The target is translationally-controlled tumor protein homolog.

Target sequence: MIVFQDIITGDELFTDAFKYTIKDDFFYEVEGKIVTEDRGAGDVNIGGNPSAEGGDEDGGTDDSANKVSGCNIVLASKLSPTQFDKKSYQVYIKDYMKALKAKIAETRGQEAADNFVKKAQTSVKEILGNFKNYDFYLGESQNPDGQVALLDYREDGVTPYMLFFKDGIKEEKY

Starting minibinder sequence: GRQEELERLADLIDETQAKAARERRFMAEAERLIREAKEAGDREAARHYEIELEFFQGMHAFYERLTGEAQARYREVAARPQ

All structures and outcomes here are computed predictions, and none has been confirmed by experiment.

## Round 1: T16→F

T16, in the binder's first helix, rests against target Q83. Does a much larger phenylalanine make more of that contact?

Predicted binding is about the same, so the starting sequence remains the working design. F16 still meets Q83, while binder K19 trades its hydrogen bond to Q83 for a salt bridge with target D135. Such gains and losses may cancel.

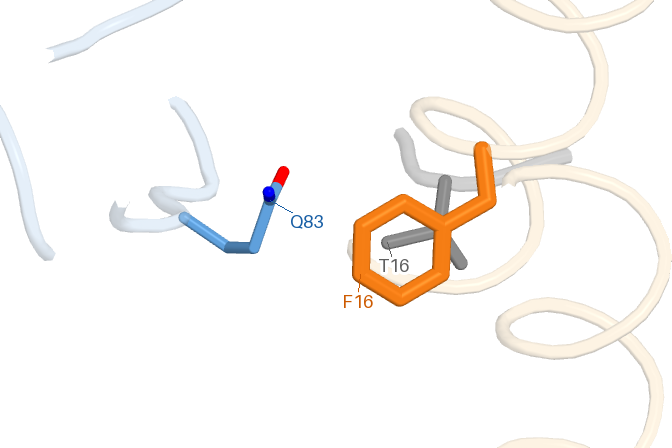
T16→F beside target Q83, with the old side chain gray, the new one orange and target residues blue. The close-ups each come from a single predicted structure, whose polar contacts are dashed; the discussion ignores those that don't recur across predictions.

## Round 2: L12→I/F56→L

Binder L12, in the first helix, touches target D85, and binder F56, in the second, lies against target Y153. What happens when both change shape but stay hydrophobic?

The variant is predicted to bind far more weakly and is dropped. It cannot be placed reliably on the target, and this round alone cannot assign the loss to either replacement.

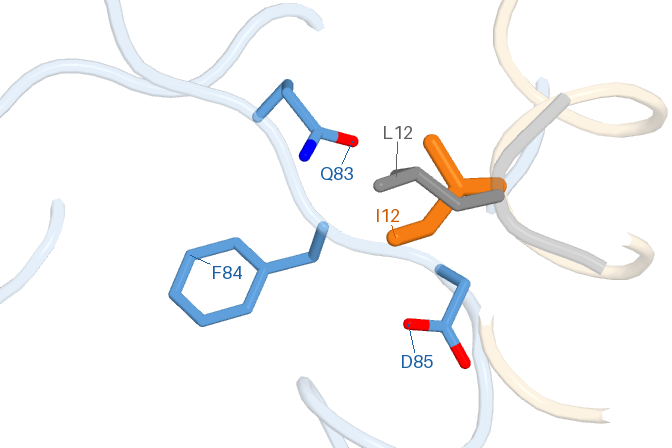
L12→I with target Q83, F84 and D85.

## Round 3: R22→H

From the first helix, binder R22 hydrogen-bonds to the backbone of target N133 and forms a salt bridge with target D135. Can histidine stand in?

With histidine, the design is predicted to bind much more weakly, so R22 stays. No dependable bound arrangement emerges. Shorter and mostly uncharged, histidine probably cannot reproduce arginine's interactions.

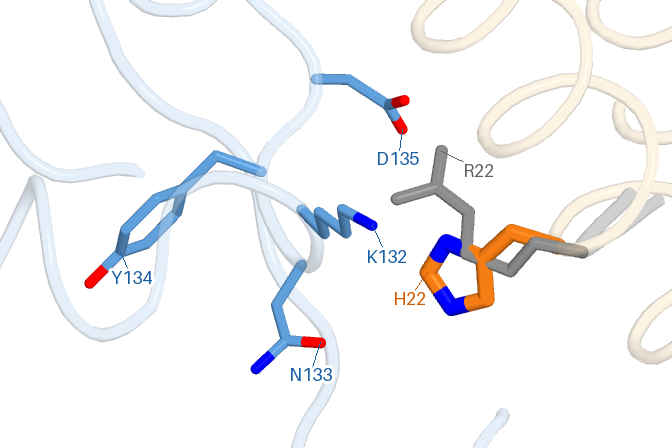
R22→H, laid onto the earlier design's pose, with target K132, N133, Y134 and D135.

## Round 4: F56→I

Binder F56 sets its ring against target Y153. Is a branched, aliphatic isoleucine a match for it?

This variant is predicted to bind far more weakly, and F56 is retained. Its position on the target is uncertain. Since the variant carrying leucine here also fared badly, the site may need the size or flat face of an aromatic ring.

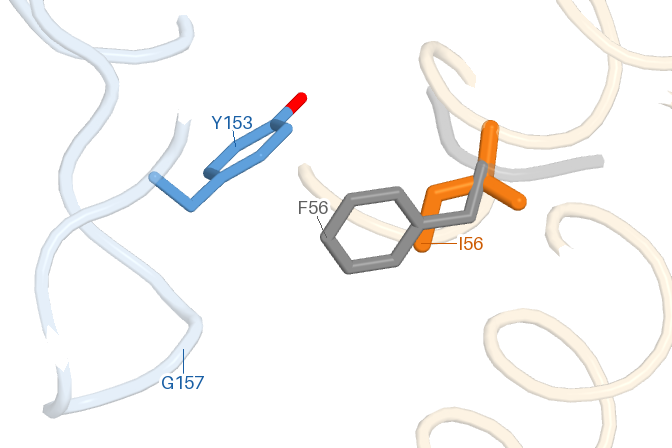
F56→I with target Y153 and G157.

## Round 5: F55→L

Next door in the second helix, binder F55 covers target strand residues I34, S69 and G70. How does leucine fare there?

The leucine version is predicted to bind more weakly and is set aside. Its modelled placement is too unsure to read contacts from, but a smaller side chain plausibly covers this patch less well.

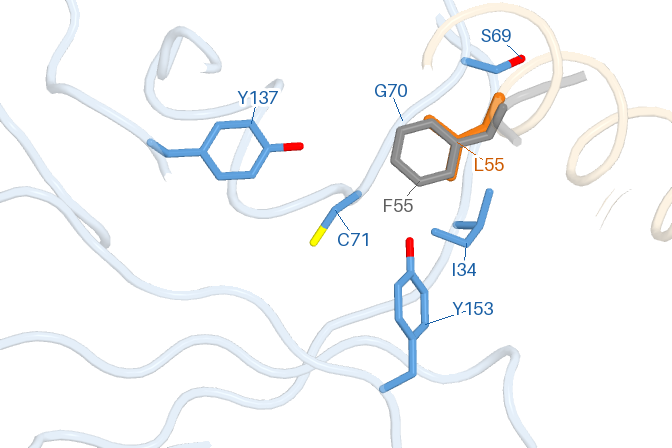
F55→L among target residues including I34, S69 and G70.

## Round 6: E15→A

E15, in the binder's first helix, lies along target F131 and K132. What follows from trimming it to alanine?

The trimmed binder is predicted to bind more weakly, leaving the working design unchanged. There is no trustworthy complex to inspect. Alanine suits a helix, but its methyl group may be too short to reach the surface that glutamate touches.

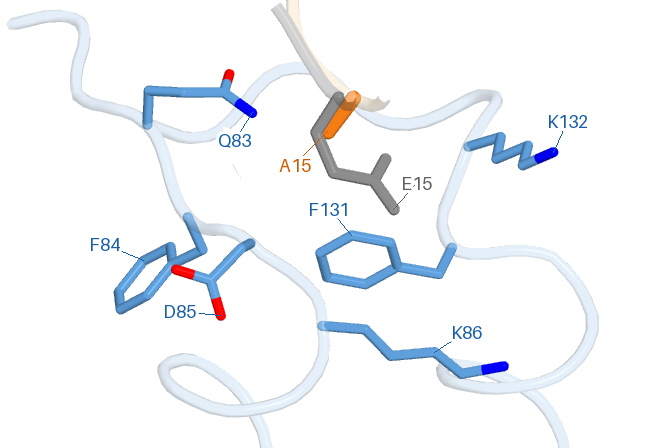
E15→A near target residues including D85, F131 and K132.

## Round 7: L12→F

Binder L12 sits against target D85. Does an aromatic ring suit this spot?

With phenylalanine, the binder is predicted to bind more tightly, and L12→F enters the working design. The contact shifts to target Q83, in the same loop. The broader side chain may fit that stretch better than leucine does.

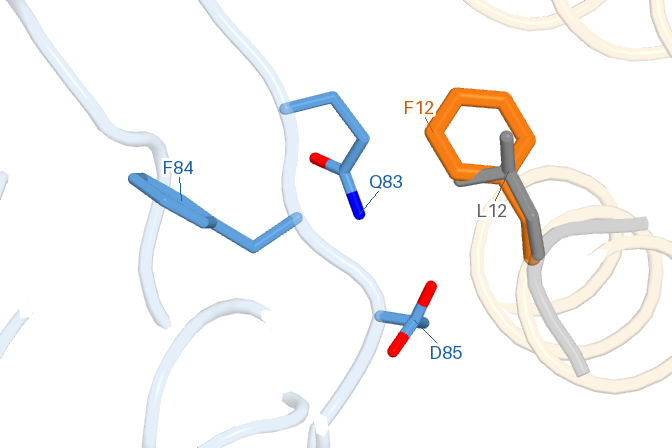
L12→F with target Q83, F84 and D85.

## Round 8: F12→R/Y63→T

Binder F12 and second-helix Y63 both touch target Q83, and Y63 also hydrogen-bonds to target D135. What do arginine and threonine do in their places?

Together they give a design predicted to bind much more weakly, and neither is kept. The complex is too uncertain to show new contacts. Losing either ring or the hydrogen bond could be responsible, and these effects cannot be separated.

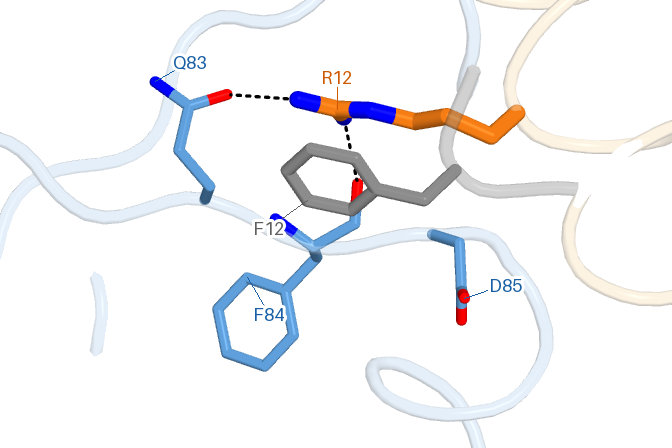
F12→R with target Q83, F84 and D85.

## Round 9: D14→I

D14, in the binder's first helix, only grazes target K132. Does it matter if it becomes isoleucine?

It does: the variant is predicted to bind more weakly, so D14 remains. I14 makes no consistent contact with the target. The contacts explain little, though a negative charge near the target's lysine may help even at a distance.

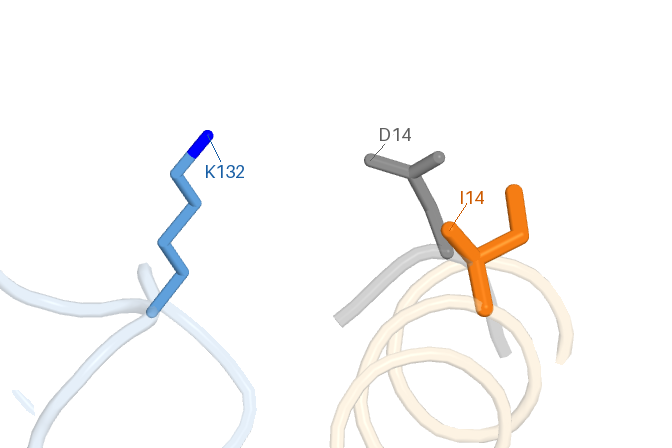
D14→I with target K132.

## Round 10: E15→I

In the working design, binder E15 lies against target D85 and F131. How does a nonpolar isoleucine compare?

The new design is predicted to bind more tightly, and E15→I is carried forward. I15 touches target D85, F131 and K132. Nearby, binder D14 gains a salt bridge with K132, and binder D11 hydrogen-bonds to the backbone of target K86, though it also comes close to the like-charged D85. Alanine removed the charge at position 15 too, so the benefit probably depends on hydrophobic bulk.

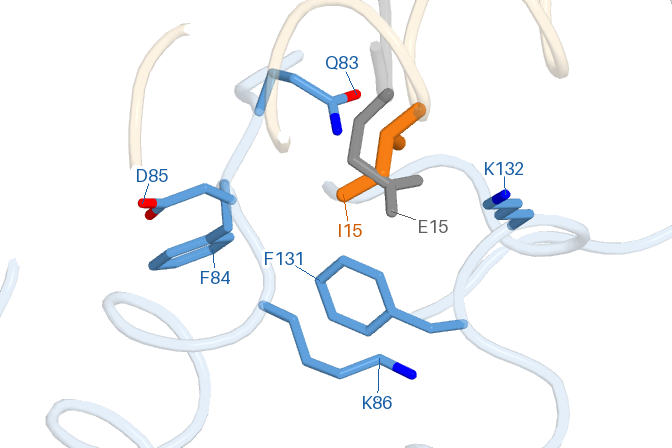
E15→I near target residues including D85, F131 and K132.

## Round 11: E52→V

E52, in the binder's second helix, contacts target I34 and V158. What does the shorter, uncharged valine do here?

This binder is predicted to bind far more tightly and becomes the working design. V52 touches the same target residues. Both are hydrophobic, so valine likely matches them without the cost of drawing a charge out of water. Among other shifts, binder L33 reaches target V158, and binder R8 forms a salt bridge with target D85.

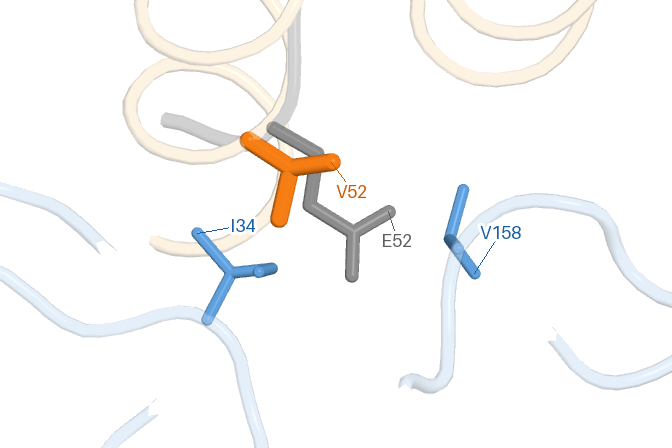
E52→V with target I34 and V158.

## Round 12: E54→D

Binder E54, also in the second helix, has no lasting contact with the target. Does shortening it to aspartate have an effect?

Predicted binding hardly moves, and the working design keeps E54. D54 does not engage the target either, which probably explains the indifference. A salt bridge between binder E4 and target K87 disappears at no evident cost.

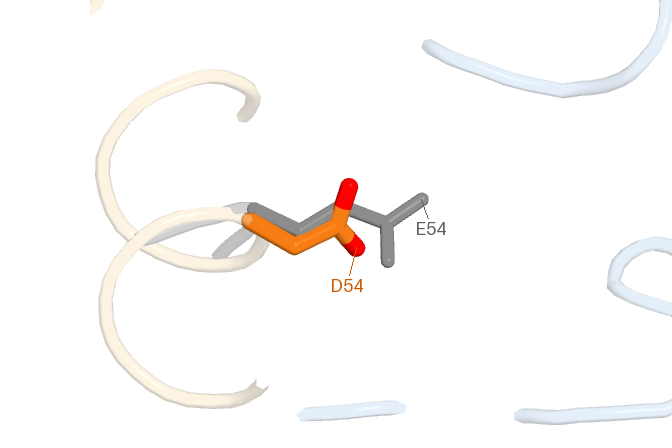
E54→D, with no target residue close enough to be drawn.

## Round 13: R22→Y

Binder R22 still bonds to the backbone of target N133 and pairs with target D135. Can tyrosine, with its long reach and polar tip, take over?

The tyrosine variant is predicted to bind more weakly, so arginine stays. Y22 leans on N133 and hydrogen-bonds to target D152, but the salt bridge and backbone bond are gone. Taken with the histidine result, this suggests that the acidic patch prefers a long, positively charged partner.

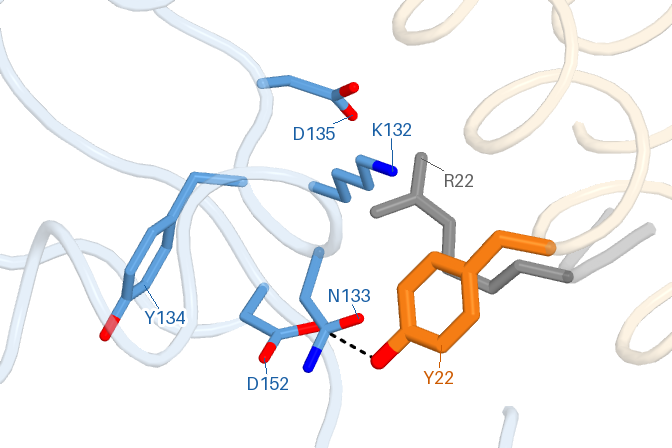
R22→Y near target residues including N133, D135 and D152.

## Round 14: F55→Y

Binder F55 lies over target I34, S69 and G70. What comes of adding a hydroxyl to its ring?

The design is predicted to bind about as tightly as before, and the replacement is not adopted. Y55 keeps those contacts and also reaches target S51. Set beside the leucine result, this suggests that the ring matters and the hydroxyl is merely tolerated.

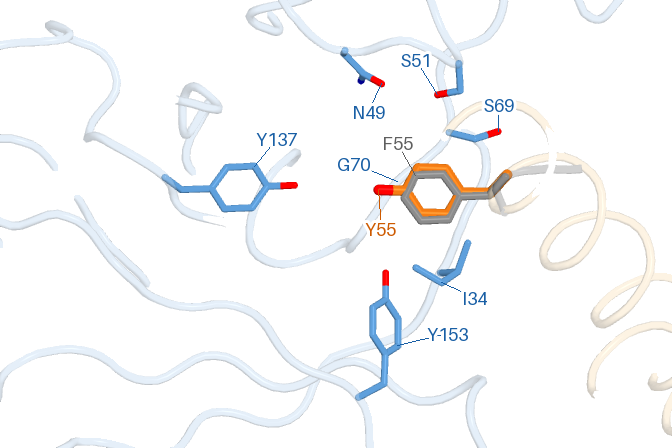
F55→Y among target residues including I34, S51, S69 and G70.

## Round 15: E23→Y/E29→N

In the binder's first helix, E23 sits near the like-charged target D135, and E29 just brushes target D156 and V158. What if both become neutral, as tyrosine and asparagine?

The result is predicted to bind more tightly, and both replacements join the working design. Y23 lies against target D135 and Y153 and hydrogen-bonds to both, while N29 bonds to the backbone of D156. Binder R22 moves its salt bridge from D135 to target D152. Reduced repulsion and new hydrogen bonds are likely contributors, but neither replacement can be credited alone.

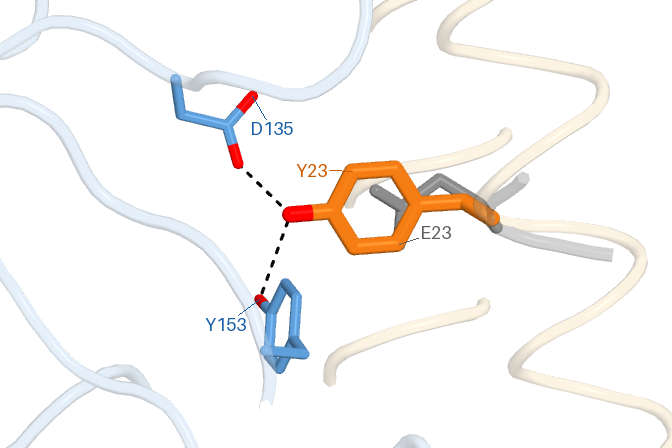
E23→Y with target D135 and Y153.

## Round 16: F12→I

Binder F12 now spans target Q83, F84 and D85. How does isoleucine serve along this loop?

There is no appreciable change in predicted binding, and F12 stays. I12 only skims D85, so the contacts do not explain the tie. The rest of the interface may by now depend less on this position.

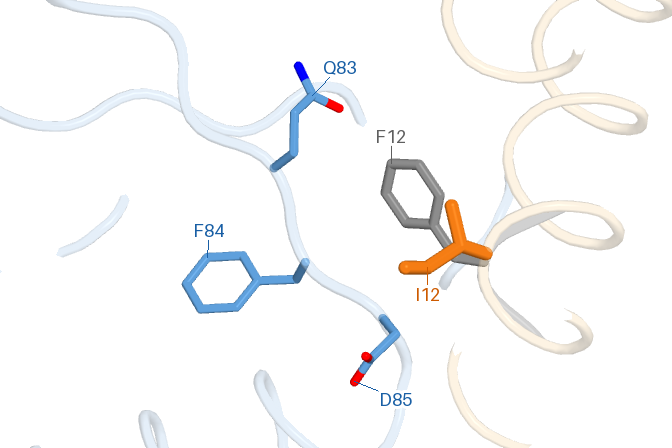
F12→I with target Q83, F84 and D85.

## What this target wants

The best design overall carries L12→F/E15→I/E23→Y/E29→N/E52→V and is predicted to bind far more tightly than the start, with a confidently modelled interface.

Its sequence: GRQEELERLADFIDITQAKAARYRRFMANAERLIREAKEAGDREAARHYEIVLEFFQGMHAFYERLTGEAQARYREVAARPQ

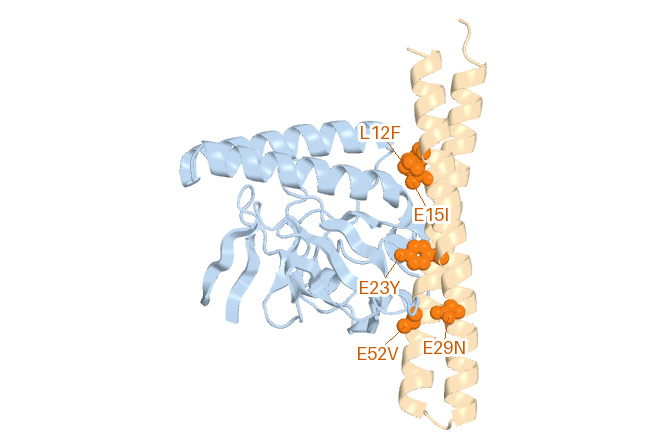
The whole final complex, with the target pale blue, the binder pale orange and side chains that differ from the start as orange spheres.

On the binder's second helix, the predictions favor a hydrophobic face. That means a small nonpolar residue at 52 against target I34 and V158, phenylalanine or tyrosine at 55 over target I34, S69 and G70, and phenylalanine at 56 against target Y153.

On the first helix, they favor hydrophobic bulk at 15 beside target F131, arginine at 22 near target D135 and D152, and aspartate at 14 near target K132. Tyrosine at 23 and asparagine at 29 are favored as a pair. Phenylalanine at 12 improves on leucine, although isoleucine does about as well in the best design. Binder Y63 hydrogen-bonds to target D135 and seems worth keeping, but it is never varied alone. Binder positions 16 and 54 tolerate the replacements tried.

The predictions argue against trading the binder's rings at 55 and 56 for aliphatic side chains, shrinking position 15 to alanine, or giving up the charges at 14 and 22. They also suggest avoiding glutamate where it would press against the target's hydrophobic I34 and V158 or face the acidic surface around target D135 and D156.